# Fitting a helical minibinder to a YqcC-like domain

A protein surface that mixes aromatic and aliphatic side chains with charged groups and exposed loop backbone poses a double problem. A binder must cover the nonpolar parts closely, yet leave the polar groups with either water or a hydrogen-bonding partner. Here the surface belongs to a YqcC-like domain-containing protein from Photobacterium, and a 67-residue minibinder meets it with two helices.

Target sequence: MDCYEKTTHLLARLEQQLRAQGLWQHSPPSEEALASTEPFAIDTLTCAEWLQWIFLPRMYHLIEERLMLPTQFNIYPYVEESARLEPELAAVLPLIAELDDWLGGANQ

Starting binder: NPYIDFLRLLKRHHKQFLDAMFESEVLQFRLEHGDDVDDEVKQLEKDFEKEMKKMDEKFKKKIKSLQ

Predicted starting complex, target first:
């Protein structure tokens, strides 16, 4: 399985879990909310919103254009802490850990 | 202050994400415009660093206001 195929699979599972938990929105946040310069748009977006409206679209764009996938980041700590406020997010934590390990190289 | 520690953690990981995304944006730019775009890439890098500095200063002010 090449890196794009595995990443697509993990992202699709993340989307499926967000939907299953009732966290998937059908209308986007405002342009102002999406333009936040705060870390992870924490002032305007929930973690689930950041995943759906910023993270997933950017990753799918990279995959669609066959661009280099990012390898030196780790979003698990943010998602884990956010699950304390949005308990439904706990269901995505194993997928986020798998994605971080696969792409982030946290254990390299 | 645990909340400030959390914000610093978020800032670090968010910066790593933005750096990774920017590296991919530069690659996309080179693929779309071909060779001989080194000056344009340097400008993209300068603009990115300028935006990162703006975010860093805004973040420092936020942390200071919480102390």
């Amino acid at each position: 399985m090449d890196c794009y195929e595995k990443t697509t699979h993990l992202l699709a599972r993340l989307e499926q879990q967000l939907r299953a938990q009732g966290l998937w929105q059908h209308s986007p946040p405002s342009e102002e909310a999406l333009a936040s310069t705060e870390p992870f748009a924490i002032d305007t977006l929930t973690c689930a919103e950041w995943l759906q409206w910023i993270f997933l679209p950017r990753m799918y764009h990279l995959i669609e254009e066959r661009l280099m996938l990012p390898t030196q980041f780790n979003i698990y700590p943010y998602v884990e802490e956010s699950a304390r406020l949005e308990p439904e997010l706990a269901a995505v934590l194993p997928l986020i850990a798998e994605l971080d390990d696969w792409l982030g190289g946290a254990n390299q | 202050n645990p909340y400030i520690d959390f914000l610093r953690l978020l800032k670090r990981h968010h910066k790593q994400f933005l750096d990774a995304m920017f590296e991919s944006e530069v690659l996309q730019f080179r693929l779309e415009h071909g060779d001989d775009v080194d000056d344009e890439v340097k400008q993209l890098e300068k603009d990115f660093e300028k935006e990162m500095k703006k975010m860093d200063e805004k973040f420092k002010k936020k942390i200071k206001s919480l102390q």

All structures and binding effects described here are computed predictions, not measurements. Each step makes one mutation in the binder, starting from the best design so far.

## Helix 1 and the nonpolar patch

The first step changes phenylalanine 17 to methionine. The original ring, on helix 1, lies against target Trp50, Phe55, Arg58 and Phe73. Relative to the starting design, the mutation makes the predicted interaction weaker. No reliable pose emerges, but a flexible chain probably fills this aromatic site less well than a flat ring. Phe17 stays.

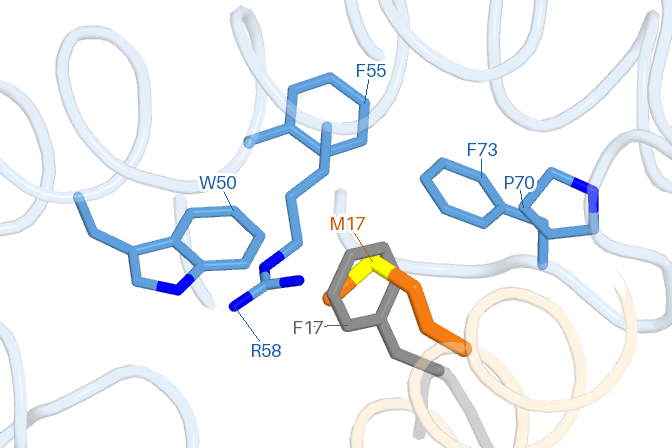
Phenylalanine 17 (gray) to methionine (orange), with target Trp50, Phe55, Arg58, Pro70 and Phe73 in blue. Here and below, any dashes link polar atoms that lie close in one sampled model; some don't hold up in repeat predictions, and the text doesn't count them.

One turn along, alanine 20 to leucine enlarges a side chain that rests on target Pro70. The computed effect on binding is unfavorable. The variant cannot be placed with confidence, though leucine may need more room than this close approach allows. Ala20 is retained.

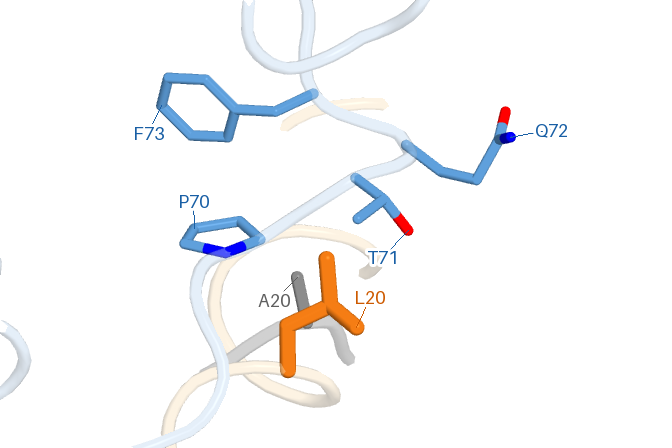
Alanine 20 to leucine, beside target Pro70, Thr71, Gln72 and Phe73.

Glutamate 23 to phenylalanine alters a helix 1 residue that only grazes target Met68. Following this mutation, the binder is expected to bind far less tightly, so Glu23 remains. There is no dependable pose, and the slight original contact does not explain so large a loss.

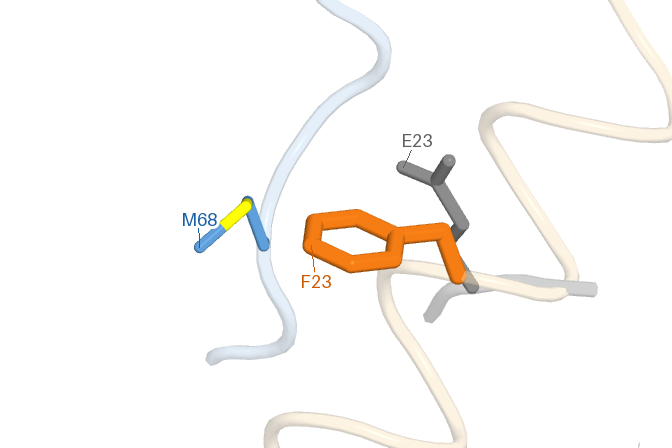
Glutamate 23 to phenylalanine, near target Met68.

Next to it, serine 24 to tyrosine replaces a residue that hydrogen-bonds to the backbone of target Met68. The modelled interaction loses much of its strength against the best design so far. The new contacts are uncertain, but a large ring plausibly cannot fit so near the target's backbone. The mutation is dropped.

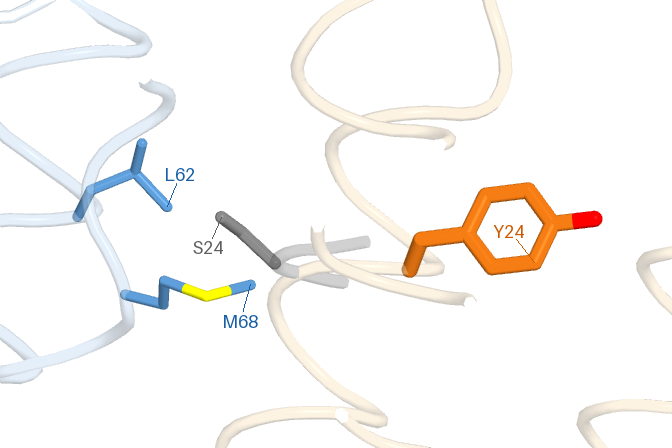
Serine 24 to tyrosine, with the variant laid onto the earlier design's pose beside target Leu62 and Met68.

Glutamine 28 to phenylalanine, farther along helix 1, changes a side chain lying against target Leu67. Given this mutation, expected binding is essentially unaltered. The ring also meets Leu67 and finds no new partner, which may be why it offers no advantage. Gln28 is kept.

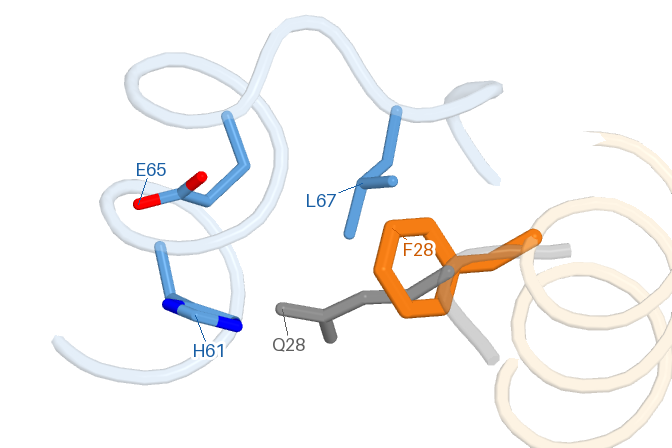
Glutamine 28 to phenylalanine, with target His61, Glu65 and Leu67.

## Around target Glu38, Pro39 and Glu81

Lysine 11 to phenylalanine replaces a helix 1 residue that leans on target Pro39. Relative to the best design so far, the predicted interaction is weaker, and Lys11 stays. No trustworthy pose is available. Lysine may suit this edge because its methylene groups can touch proline while its charge stays in water.

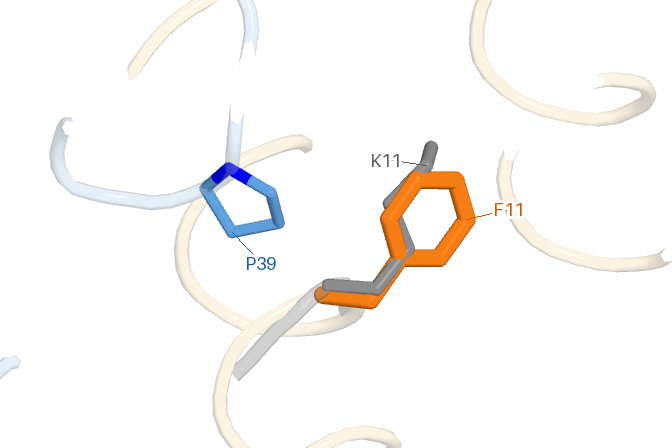
Lysine 11 to phenylalanine, next to target Pro39.

Near the start of helix 1, phenylalanine 6 to valine shortens a side chain in contact with target Glu81. The predicted effect is unfavorable, so Phe6 is retained. The bound arrangement is unresolved, but valine's shorter reach and lower helix propensity could both contribute.

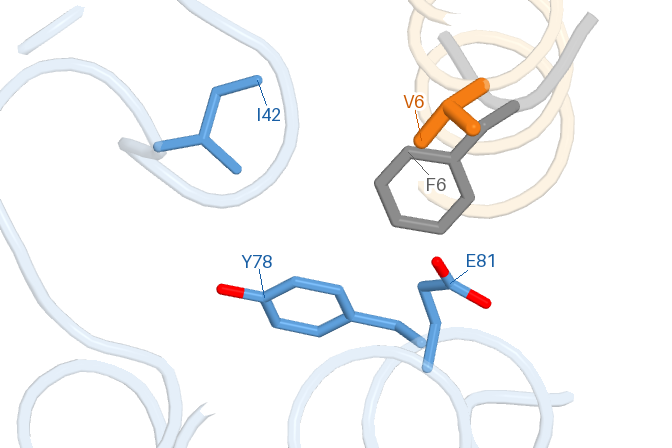
Phenylalanine 6 to valine, with target Ile42, Tyr78 and Glu81.

On helix 2, lysine 62 to arginine changes a residue that lies against target Glu38 and forms a salt bridge with it. The binder is predicted to bind about as tightly as before. Arginine keeps the salt bridge without the packing, suggesting that either positive group serves. Lys62 remains.

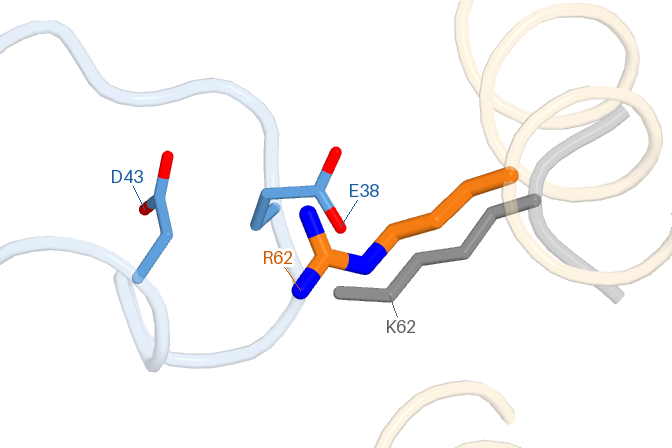
Lysine 62 to arginine, with target Glu38 and Asp43.

## Along the faces of both helices

Serine 24 to alanine removes the hydroxyl from the helix 1 residue that hydrogen-bonds to the backbone of target Met68. The modelled interaction gains greatly in strength, and this variant becomes the best design so far.

Ala24 gives up the hydrogen bond and nestles against target Met68 and Pro70. Elsewhere, binder Phe6 reaches target Ile42, binder Gln16 bonds to the backbone of target Asn74, and binder Ala20 shifts from target Pro70 to Phe73. Binder His13 loses its packing against Asn74. Such scattered changes suggest that a small nonpolar residue lets the whole helix settle better.

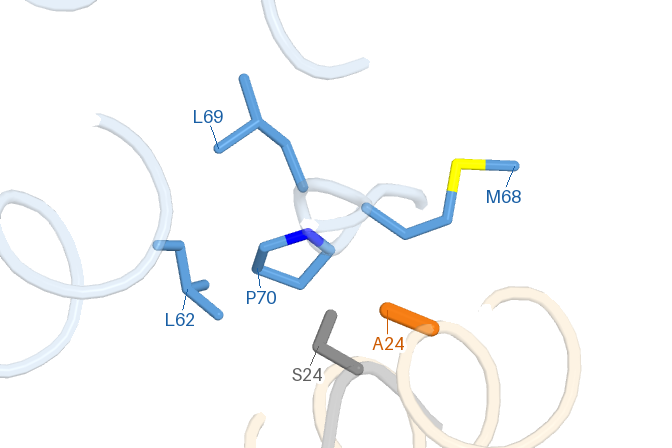
Serine 24 to alanine, with target Leu62, Met68, Leu69 and Pro70.

Phenylalanine 59 to proline replaces a helix 2 ring that covers target Pro39. Expected binding is greatly diminished, and Phe59 stays. No reliable pose results. Proline lacks the amide hydrogen needed for helical hydrogen bonding, so it probably distorts the helix as well as removing the ring.

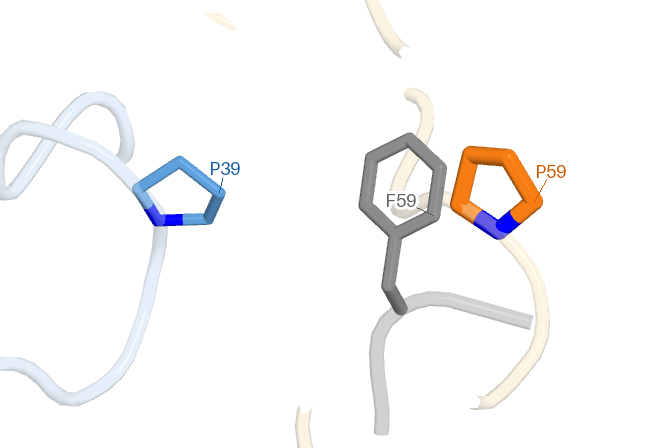
Phenylalanine 59 to proline, beside target Pro39.

Leucine 18 to tyrosine changes a helix 1 residue that merely brushes target Arg58. The mutation makes the predicted interaction far weaker, so Leu18 is kept. The variant has no convincing pose, and the original contact is too slight to account for the result.

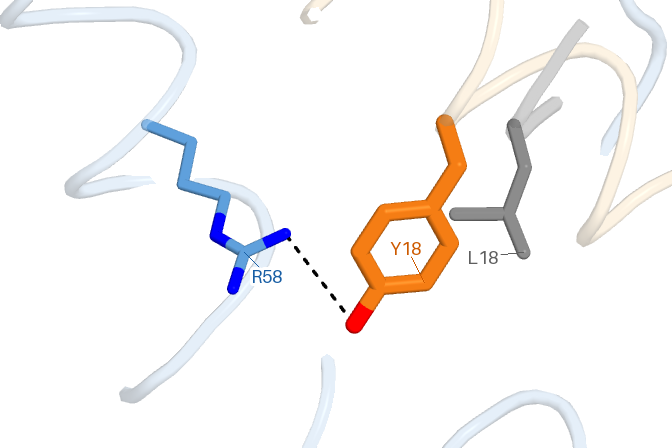
Leucine 18 to tyrosine, near target Arg58.

Histidine 13 to isoleucine alters a helix 1 residue that touches target Phe40 and Pro77 and hydrogen-bonds to the backbone of Asn74. The computed effect is strongly unfavorable, and His13 remains. Isoleucine meets target Phe40, Asn74 and Ile75 but makes no hydrogen bond, and the contacts that binder Phe6, Gln16 and Ala20 gained with Ala24 disappear. This site likely needs a polar partner for the target's backbone.

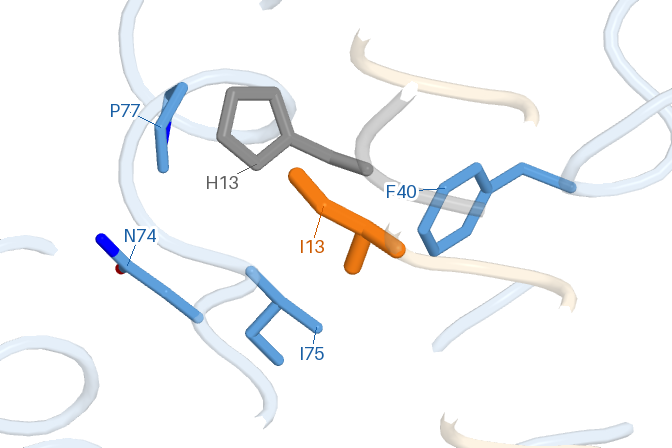
Histidine 13 to isoleucine, with target Phe40, Asn74, Ile75 and Pro77.

Methionine 55 to arginine changes a helix 2 residue resting on target Thr37. Following this mutation, the binder is predicted to bind more tightly, and Arg55 is carried forward with Ala24. Arginine still touches Thr37, while binder Lys58 gains a salt bridge to target Glu38. Added positive charge probably suits this acidic loop, although the new bridge comes from a neighbor.

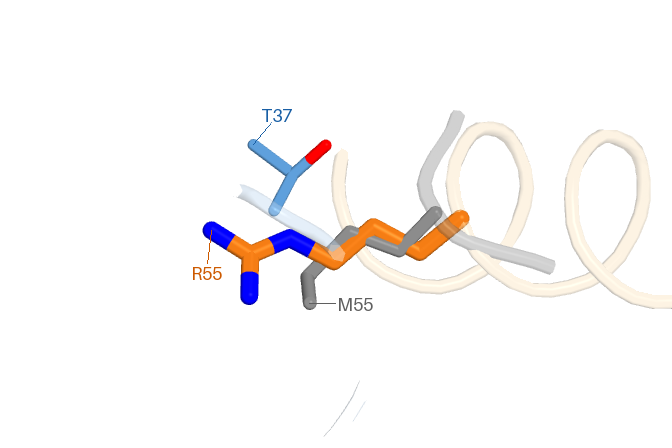
Methionine 55 to arginine, beside target Thr37.

## The target's Met68 loop and Phe40 surface

Alanine 24 to isoleucine enlarges the helix 1 side chain that sits on target Met68. The modelled interaction loses a great deal of strength, so Ala24 stays. Isoleucine touches target Leu62, Leu67, Met68 and Pro70, but binder Ala20 leaves target Phe73. Binder Gln16 and Gln28 also lose their hydrogen bonds to the target backbone at Asn74 and Met68, respectively. The added bulk seems to prop the helix away from the surface.

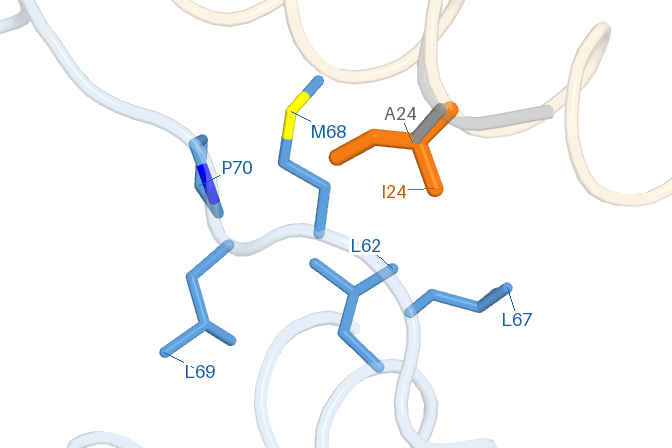
Alanine 24 to isoleucine, with the old binder laid onto the new pose near target Leu62, Leu67, Met68 and Pro70.

Leucine 10 to tryptophan replaces a helix 1 residue lodged among target Phe40, Ile42 and Tyr78. Expected binding is sharply diminished, and the mutation is discarded. Tryptophan keeps those partners and adds target Pro77 and Glu81. However, binder Phe6 loses target Ile42, binder Leu9 loses target Pro77, and binder Gln16 loses its hydrogen bond. The indole probably gains its contacts by displacing its neighbors.

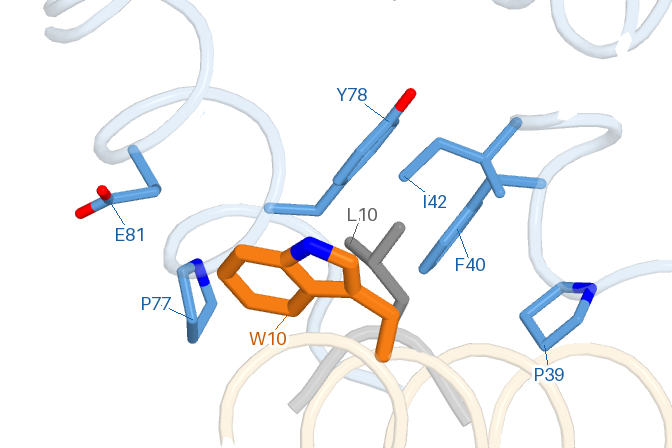
Leucine 10 to tryptophan, with target Phe40, Ile42, Pro77, Tyr78 and Glu81.

Alanine 24 to leucine puts a differently branched chain in place of the methyl group touching target Met68. Relative to the best design so far, the predicted interaction is far weaker, and Ala24 is kept. Leucine reaches target Leu62, Met68 and Pro70 but costs the same contacts elsewhere as isoleucine. With tyrosine also disfavored, size is the likeliest common cause.

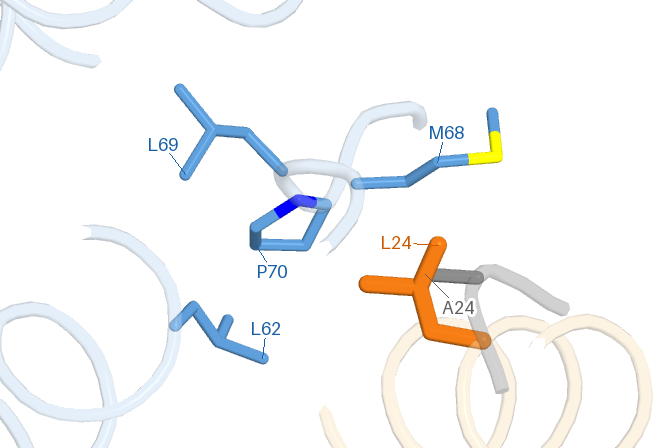
Alanine 24 to leucine, with target Leu62, Met68, Leu69 and Pro70.

Glutamine 28 to leucine replaces a residue that now both touches target Leu67 and hydrogen-bonds to the backbone of Met68. The computed effect is strongly unfavorable, so Gln28 remains. The pose is uncertain, and losing the amide may matter. Phenylalanine was tolerated here in the starting design, however, so any need for that bond seems to depend on how the helix sits.

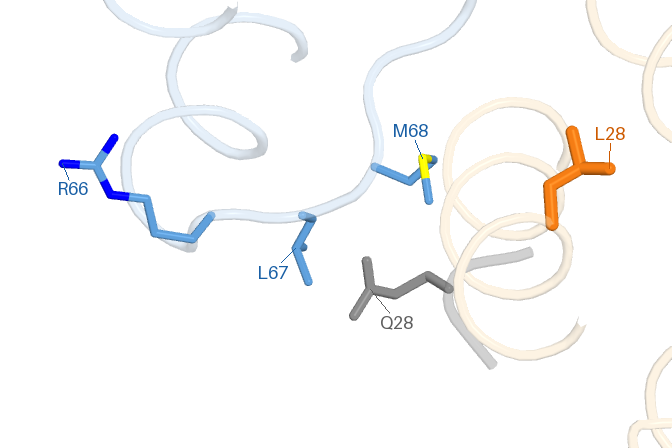
Glutamine 28 to leucine, with the variant laid onto the earlier design's pose beside target Arg66, Leu67 and Met68.

Leucine 10 to alanine shortens the side chain that contacts target Phe40, Ile42 and Tyr78. The binder is predicted to bind more tightly, and Ala10 joins Ala24 and Arg55. Alanine still touches Phe40 and Tyr78, while binder Phe6 and Leu9 gain target Tyr78 and binder Leu7 gains target Ile42. The smaller residue apparently lets its neighbors close in. Binder Gln16 loses its hydrogen bond here too, so that loss alone is unlikely to explain the earlier setbacks.

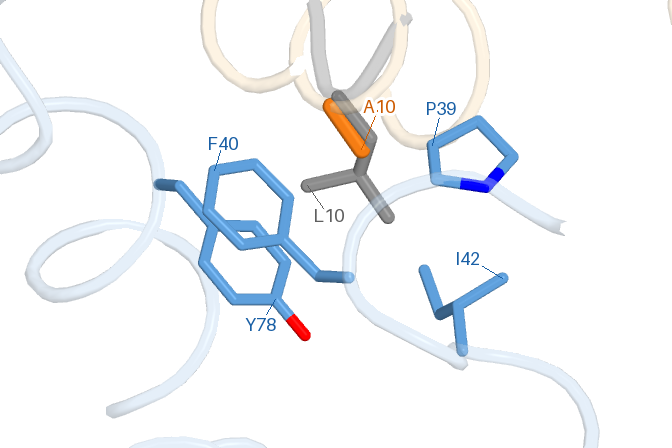
Leucine 10 to alanine, with target Pro39, Phe40, Ile42 and Tyr78.

Leucine 27 to methionine changes a helix 1 residue lying against target Met68. Expected binding is about the same, and Leu27 is retained. Methionine also meets Met68, although binder Gln28 no longer packs against that residue. The two similarly sized nonpolar chains appear to do much the same job.

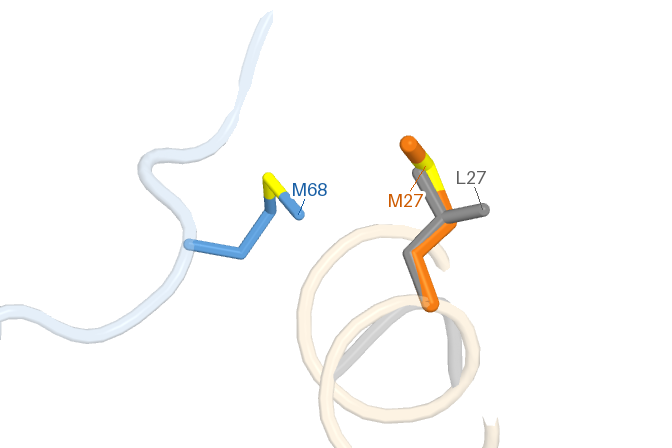
Leucine 27 to methionine, beside target Met68.

## The whole interface

The best design overall carries leucine 10 to alanine, serine 24 to alanine and methionine 55 to arginine. It is predicted to bind far better than the starting design, with a confidently modelled interface.

Final binder: NPYIDFLRLAKRHHKQFLDAMFEAEVLQFRLEHGDDVDDEVKQLEKDFEKEMKKRDEKFKKKIKSLQ

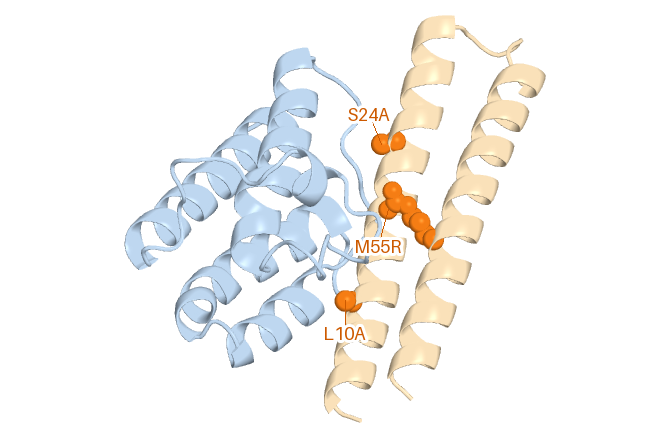
The final complex, with the target pale blue, the binder pale orange and the side chains that differ from the start as orange spheres.

The predictions favor a binder whose first helix lies close along the target. Binder Phe17 supplies an aromatic ring for target Trp50, Phe55 and Phe73, while binder Phe6, Leu7, Leu9, Met21 and Leu27 extend the nonpolar face. Between them, positions 10, 20 and 24 do best with alanine among the residues tried.

Polar groups are favored where the target exposes its backbone. Binder His13, His14 and Gln28 hydrogen-bond to target Asn74, Phe40 and Met68, respectively, though His14 is untested. On helix 2, the predictions favor Phe59 against target Pro39 and positive side chains near target Thr37 and Glu38, supplied by binder Arg55, Lys58 and Lys62.

They disfavor bulk at the close approaches, proline within helix 2, replacement of the rings at binder positions 6, 13 and 17, and leucine at 28. Aromatic substitutions at binder Lys11, Leu18 and Glu23 also fare poorly. On this target, a side chain that lets its neighbors reach the surface is predicted to serve better than one that adds contacts at their expense.